Mutations in a minibinder against a Psychrosphaera glutathione S-transferase

A phenylalanine on one of the target's helices stood out at this site, where it met side chains from two helices of the binder. The target was a glutathione S-transferase family protein from an unclassified Psychrosphaera, and the binder was a three-helix design of 63 residues. All structures and changes in binding were computed, and none was measured.

Target sequence: MKLYGSTTSPFVRRLRLLLVQSDYQFVPFNIFGNDRDTIKKTNPTLKVPIFEDVIDGRTQQIFDSGNVFRYLYQKFEIQPLSVKEQNDLSVIDACCDSLVNMMILTRSGVEVNKDKLYFNIQRERQLSSFEYLEDQIAQGEFSNWRYPSIALLATVEWANFRSLFDFTGYPNIQRFIKDNSTQPGVLETAPKD

Starting binder: MRKFTQEEFIDMLEDAVMAGNSQALFDIYALAKEQYEEGDVDEDDEEYLERLIAVLEEVLQLF

In silico complex, binder last:
Amino acid sequence: MKLYGSTTSPFVRRLRLLLVQSDYQFVPFNIFGNDRDTIKKTNPTLKVPIFEDVIDGRTQQIFDSGNVFRYLYQKFEIQPLSVKEQNDLSVIDACCDSLVNMMILTRSGVEVNKDKLYFNIQRERQLSSFEYLEDQIAQGEFSNWRYPSIALLATVEWANFRSLFDFTGYPNIQRFIKDNSTQPGVLETAPKD
Amino acid sequence: MRKFTQEEFIDMLEDAVMAGNSQALFDIYALAKEQYEEGDVDEDDEEYLERLIAVLEEVLQLF
Repeated sequence: MKLYGSTTSPFVRRLRLLLVQSDYQFVPFNIFGNDRDTIKKTNPTLKVPIFEDVIDGRTQQIFDSGNVFRYLYQKFEIQPLSVKEQNDLSVIDACCDSLVNMMILTRSGVEVNKDKLYFNIQRERQLSSFEYLEDQIAQGEFSNWRYPSIALLATVEWANFRSLFDFTGYPNIQRFIKDNSTQPGVLETAPKD
Repeated sequence: MRKFTQEEFIDMLEDAVMAGNSQALFDIYALAKEQYEEGDVDEDDEEYLERLIAVLEEVLQLF
């Protein structure tokens, strides 16, 4: 089994954490460097992550982090996510997408204008998403090291690494990160430049 | 190839992000990279292009 991806992506990190106790190879890739011709031959989307496994005696590639997650959950015979867990994962993903969009805009010199609907919606989404997640931790959700917990840790640690959100007002999220800091692979897969 | 101003890059990026157009982000990256590699820009424009290239290189590899 091989996983191709960037070392800073929280979506790649989720898969690295899911695979941590498996016999797999992580292959760091930069699609804007010398590796792009290799990716063209193997992934028509020119995207990472790419997961490679032997399926029915053939080497196959699986594209998209969501498809890789679903494949691995089935391969490892892990109990499928409940609707509740799927909703939690969707909240985390929507929040991460909002942070990515604001990172592009603010770091590329776009002026954040509180009078523009787009910027207000992005800020509201981030706040309501993290308030929801904060409350879910308090209710005992995210107590098992399942994929939604992996996704939450990867997203929060990436947001801190890139200074995209201030978690000072979120003590349950902070405690969740501290309590899971010793999970296998969390230290080794931490985002780095 | 004509050189784009910082304001033109900002306008293109705002439109691409608000529309959710990831292909437009790749196109903007390619323009910024080519303009940076051609050189012959002042220090402020060079620093802007470096910042823009860095953020797009990360973002376009997240998913």

Each variant was made from the best design so far, the incumbent, and compared with it.

Variant 1. I10W and Q61L were made together. The binder's Ile10, in helix 1, had rested on target Gly109 and Val110, while its Gln61, in helix 3, had hydrogen-bonded to target Asn30 and the Ile31 backbone and touched Phe32. The binder showed a predicted loss in affinity. Trp10 lay against target Leu105 instead, and Leu61 met Ser6 and Phe32 without the hydrogen bonds. Losing those bonds may have mattered, but the mutations were not separated.

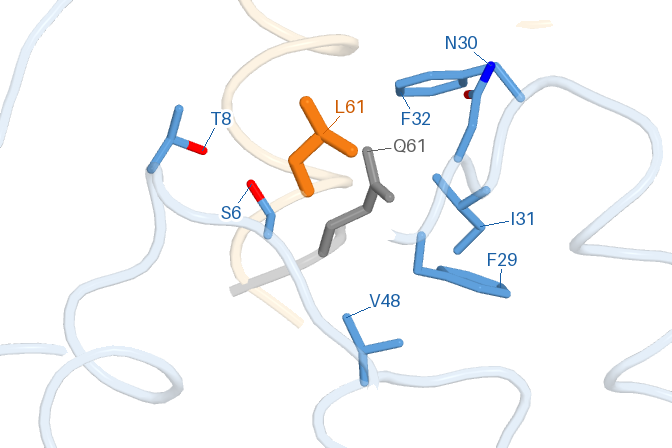
Q61L, with the old side chain in gray, the new one in orange and target residues, including Asn30, Ile31 and Phe32, in blue. Throughout, dashed lines are the polar contacts of just the one model drawn; only those that persist from model to model count as bonds in the text.

Variant 2. L13P changed a helix 1 leucine that had grazed target Ile104, Leu105 and Ser108, and L60I changed a helix 3 leucine lying against target Phe32. The variant was expected to bind worse. Pro13 contacted target Ser108, and Ile60 kept Phe32. Proline lacks the amide hydrogen that helical bonding needs, which made it the likelier cause, though it was not tested alone.

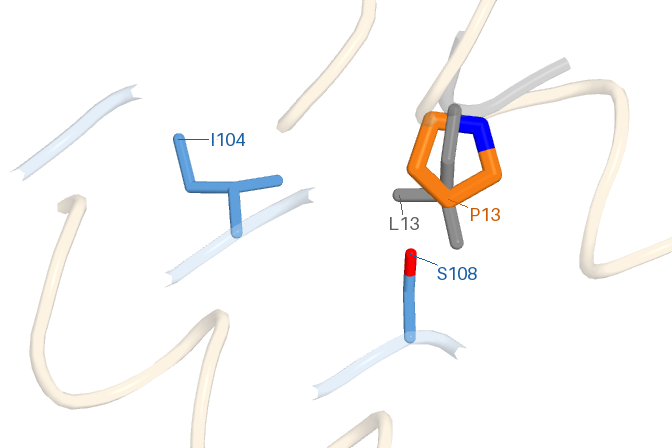
L13P beside target Ile104 and Ser108.

Variant 3. V59G removed a helix 3 side chain that had pressed against target Val100 and Ile104. Predicted affinity went up, and V59G was carried forward. Gly59 only brushed the target, but the binder's Val55 and Phe63 now reached target Ile104, and its Glu58 reached Met103, although some other contacts lapsed. Glycine usually costs helix stability, so the gain suggested that valine had crowded this spot and that the helix settled better without it.

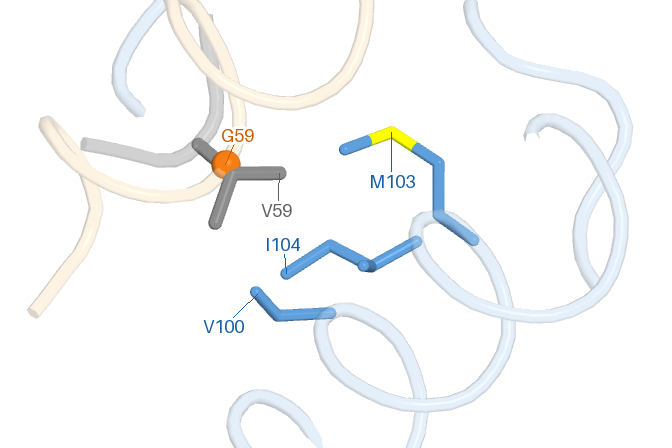
V59G facing target Val100, Met103 and Ile104.

Variant 4. L62Y replaced the leucine at the end of helix 3, which had sat among target Ser9, Val100 and Trp158. Against the incumbent, the variant bound more weakly in the prediction. Tyr62 kept those neighbors and added target Pro10 and Phe11, but the binder's Gln61 lost its hydrogen bonds to target Asn30 and Ile31, along with its Phe32 contact. The larger ring probably fitted only by displacing the residue next to it.

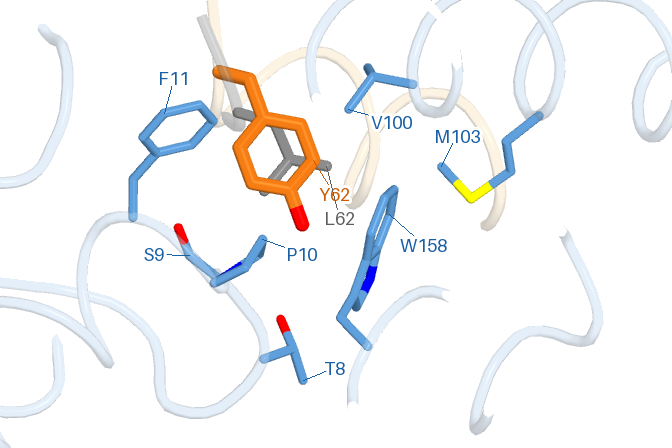
L62Y among target Ser9, Pro10, Phe11, Val100 and Trp158.

Variant 5. M18Y changed a helix 1 methionine that had touched target Tyr118 and Phe119. The binder was predicted to grip about as tightly as the incumbent, which stayed in place. Tyr18 contacted only target Tyr118, and the binder's Glu58 lost its hydrogen bond to target Trp158. An aromatic ring apparently offered this patch no more than a flexible methionine did.

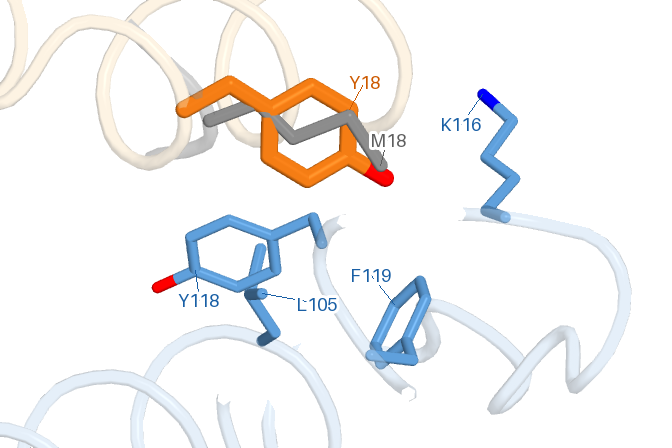
M18Y near target Tyr118 and Phe119.

Variant 6. L13V shortened the helix 1 leucine, then in only marginal contact with target Leu105, Ser108 and Val110. The variant was a stronger predicted binder and became the incumbent. Val13 sat against target Ser108, while the binder's Val55 moved from target Ile104 to Met103 and its Gln61 lost the bond to Asn30. A compact side chain may have suited this loop better. Proline had also reached Ser108, so that contact alone guaranteed nothing.

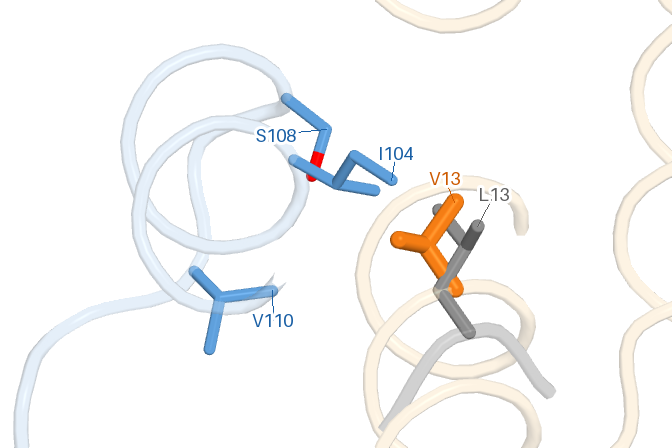
L13V near target Ile104, Ser108 and Val110.

Variant 7. L60V trimmed the helix 3 leucine that leaned on target Phe32. The binder showed predicted parity with the incumbent, and the mutation was not kept. Val60 still met target Phe32, and the binder's Gln61 regained its bond to target Asn30. A smaller hydrophobic side chain seemed sufficient against the ring.

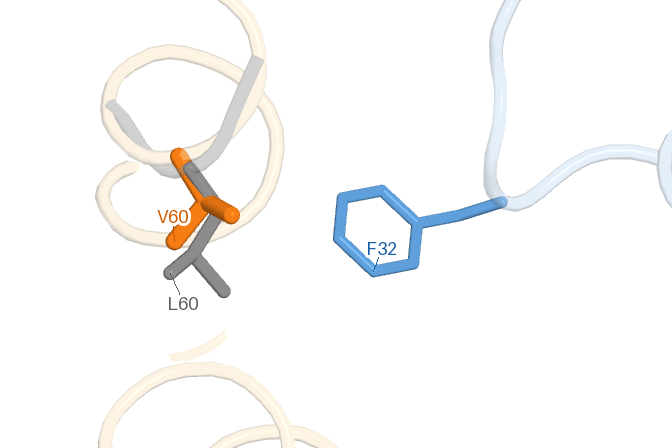
L60V against target Phe32.

Variant 8. M18G and E57L changed the helix 1 methionine touching target Tyr118 and a helix 3 glutamate touching target Phe32. The variant was modelled as binding worse. Gly18 scarcely reached Tyr118, and Leu57 kept Phe32, but the binder's Gln61 lost contact with that ring. Lost packing and a more flexible helix 1 were plausible causes, as was the removal of the glutamate, and the pair could not distinguish them.

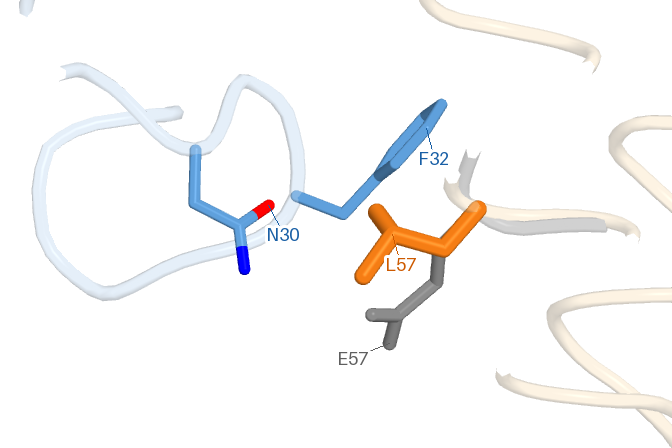
E57L beside target Asn30 and Phe32.

Variant 9. L60M put methionine in place of the helix 3 leucine on target Phe32. Predicted affinity stayed about the same, and leucine was retained. Met60 made the same contact, and nothing else shifted. Together with valine, this suggested that the position was tolerant of moderately sized hydrophobic side chains.

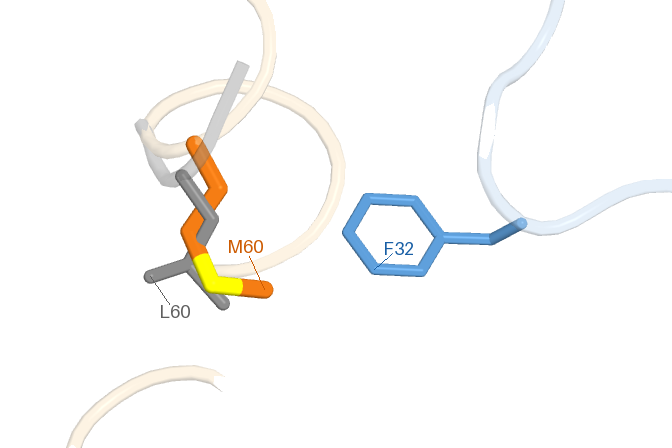
L60M against target Phe32.

Variant 10. A30D changed a helix 2 alanine with no steady target contact, and L62I changed the helix 3 leucine among target Ser9, Phe11, Val100 and Trp158. The variant bound tighter than the incumbent in the prediction, and both mutations were carried forward. Asp30 formed a salt bridge with target Arg36, Ile62 kept all its neighbors except Ser9, and the binder's Gln61 again bonded to target Asn30. The new charge pair and a better fit in the hydrophobic pocket were both credible explanations, and neither was isolated.

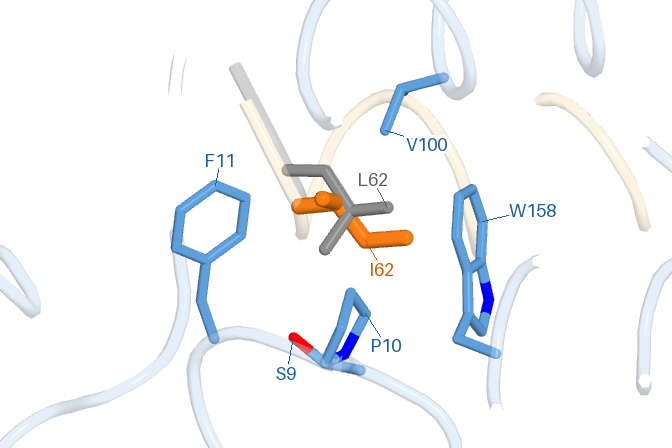
L62I among target Ser9, Phe11, Val100 and Trp158.

Variant 11. I10K and Q61E introduced opposite charges. The binder's Ile10 had touched target Gly109 and Val110, and its Gln61 had hydrogen-bonded to target Asn30 and the backbones of Ile31 and Val48. The binder was expected to grip more loosely. Lys10 kept only Gly109, and Glu61 traded those bonds for one to target Thr8. Glutamate lacks glutamine's side-chain hydrogen-bond donor, which may have contributed, but the lost packing at position 10 could also have been responsible.

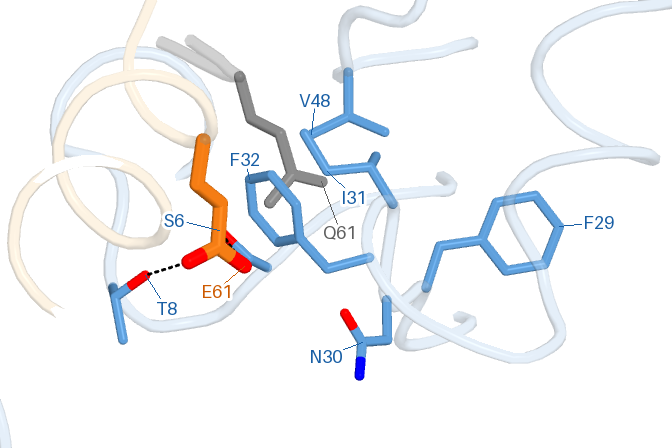
Q61E near target Ser6, Thr8, Asn30, Ile31 and Phe32.

Variant 12. Q61N shortened the same glutamine, which had also leaned on target Phe32. The variant was a roughly equivalent predicted binder and was not kept. Asn61 preserved the hydrogen bonds to target Asn30 and the Ile31 backbone but gave up Phe32 and Val48. The amide group therefore seemed to matter more than the side chain's length.

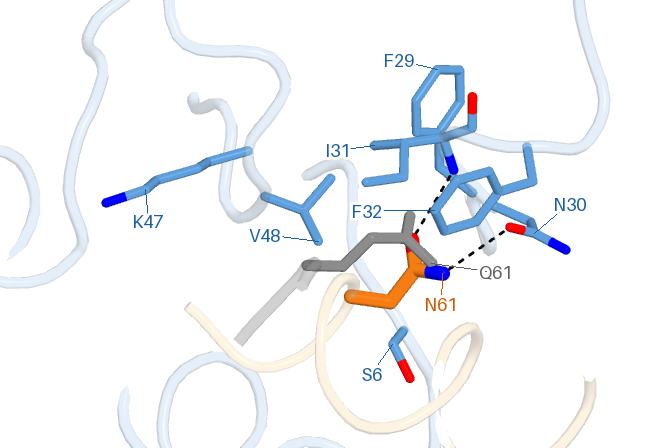
Q61N near target Asn30, Ile31, Phe32 and Val48.

Variant 13. G59K placed a long, charged side chain where the helix 3 glycine had only skimmed target Val100, Met103 and Ile104. The binder showed a large predicted loss in affinity. Lys59 pressed against target Val100 and Ile104, and the binder's Gln61 and Phe63 lost their backbone bonds to target Val48 and Lys47. Those bonds had also lapsed with Q61N at no evident cost. The likelier cause was renewed crowding, as with valine, made worse by a charge against a hydrophobic surface.

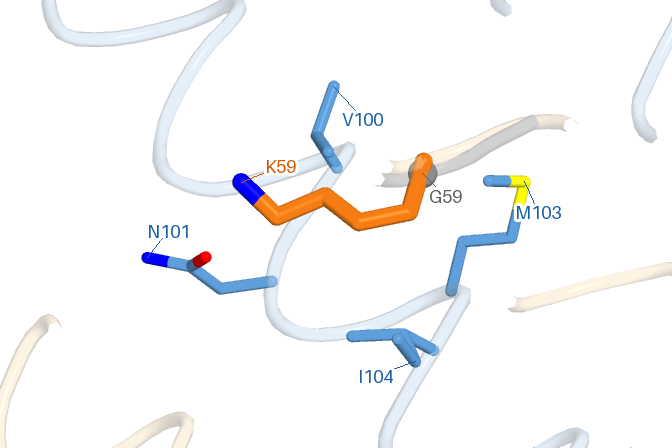
G59K facing target Val100, Met103 and Ile104.

Variant 14. V17T put a hydroxyl in place of a methyl on the helix 1 valine that touched target Asn101 and Leu105. The variant was predicted to bind about equally, so valine stayed. Thr17 kept both contacts without gaining a hydrogen bond to the target. Its similar shape was probably enough on this partly polar surface.

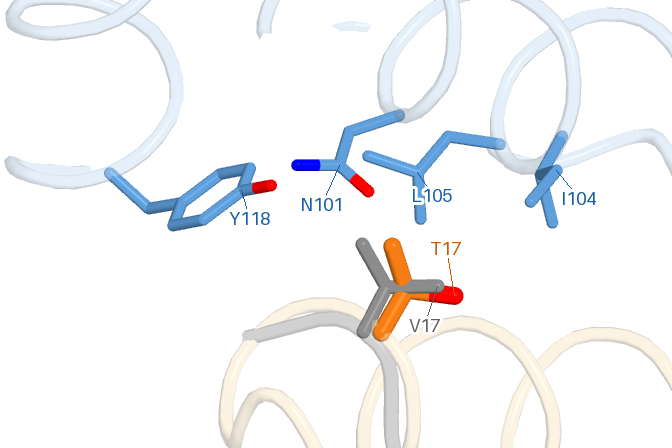
V17T near target Asn101 and Leu105.

Variant 15. V55E and L60F changed two helix 3 residues, the valine against target Met103 and Arg107 and the leucine against target Phe32. Predicted affinity went down sharply. Phe60 kept Phe32, while Glu55 lost Met103 and touched Arg107 without forming a salt bridge. The binder's Arg51 also lost its bond to the target's Arg107 backbone, its Tyr48 lost packing against Ser108, and its Glu58 left Met103. This pointed to disruption around position 55, though the phenylalanine may have added to the cost.

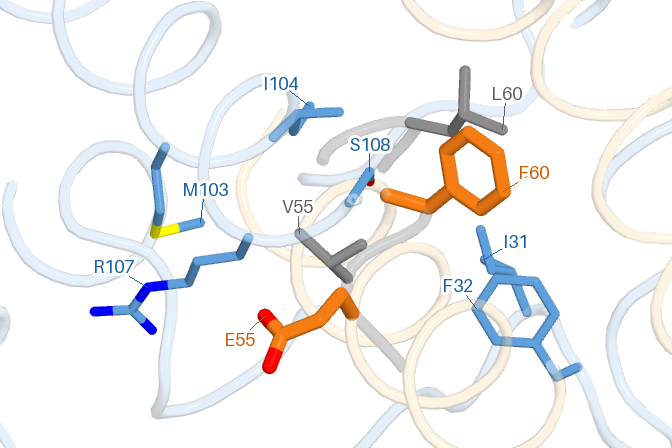
V55E and L60F with target Phe32, Met103, Arg107 and Ser108.

Variant 16. V55F alone enlarged the helix 3 valine that lay against target Met103 and Arg107. The variant bound more weakly than the incumbent in the prediction and was set aside. Phe55 kept only Arg107, and the binder's Tyr48, Arg51 and Glu58 lost the same contacts as in the previous variant, although Glu58 gained a salt bridge to target Arg107. The shared pattern suggested that a side chain larger than valine, charged or not, disturbed the seating of helix 3.

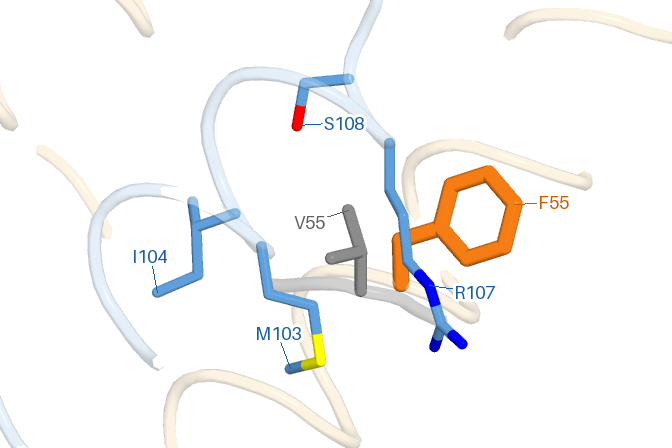
V55F near target Met103, Arg107 and Ser108.

The best design was variant 10, which carried L13V, A30D, V59G and L62I. Its predicted binding was far better than that of the starting design, and its interface was modelled with confidence.

Final binder: MRKFTQEEFIDMVEDAVMAGNSQALFDIYDLAKEQYEEGDVDEDDEEYLERLIAVLEEGLQIF

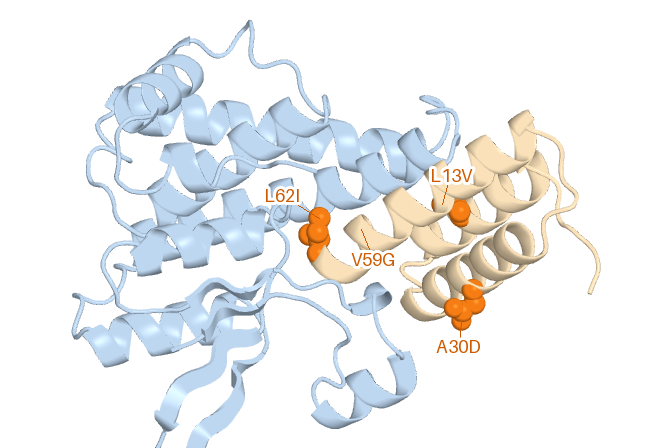
The final complex, with the target in pale blue, the binder in pale orange and the side chains that differ from the start as orange spheres.

For this target, the predictions favored a closely seated helix 3. That meant glycine at binder position 59, facing target Val100 and Ile104, and a compact hydrophobic residue at 55, against Met103 and Arg107. They favored an aliphatic residue at 62, among target Phe11, Val100 and Trp158, and an amide at 61 to bond with Asn30 and Ile31. Leucine, valine or methionine at 60 served equally against target Phe32. Valine was preferred at 13 and could give way to threonine at 17, while methionine or tyrosine suited 18. Aspartate at 30, opposite target Arg36, was favored only in company with isoleucine at 62.

The final model also relied on unmutated binder residues: Glu14 paired with target Lys116, Glu58 with Arg162 and Trp158, and Tyr48 and Arg51 with the backbone of Ser108 and Arg107. The predictions argued most clearly against bulk or charge at 59 and large side chains at 55 or 62. Less certainly, because these came in paired mutations, they argued against replacing Ile10, removing the amide at 61, and placing proline at 13, glycine at 18 or leucine at 57.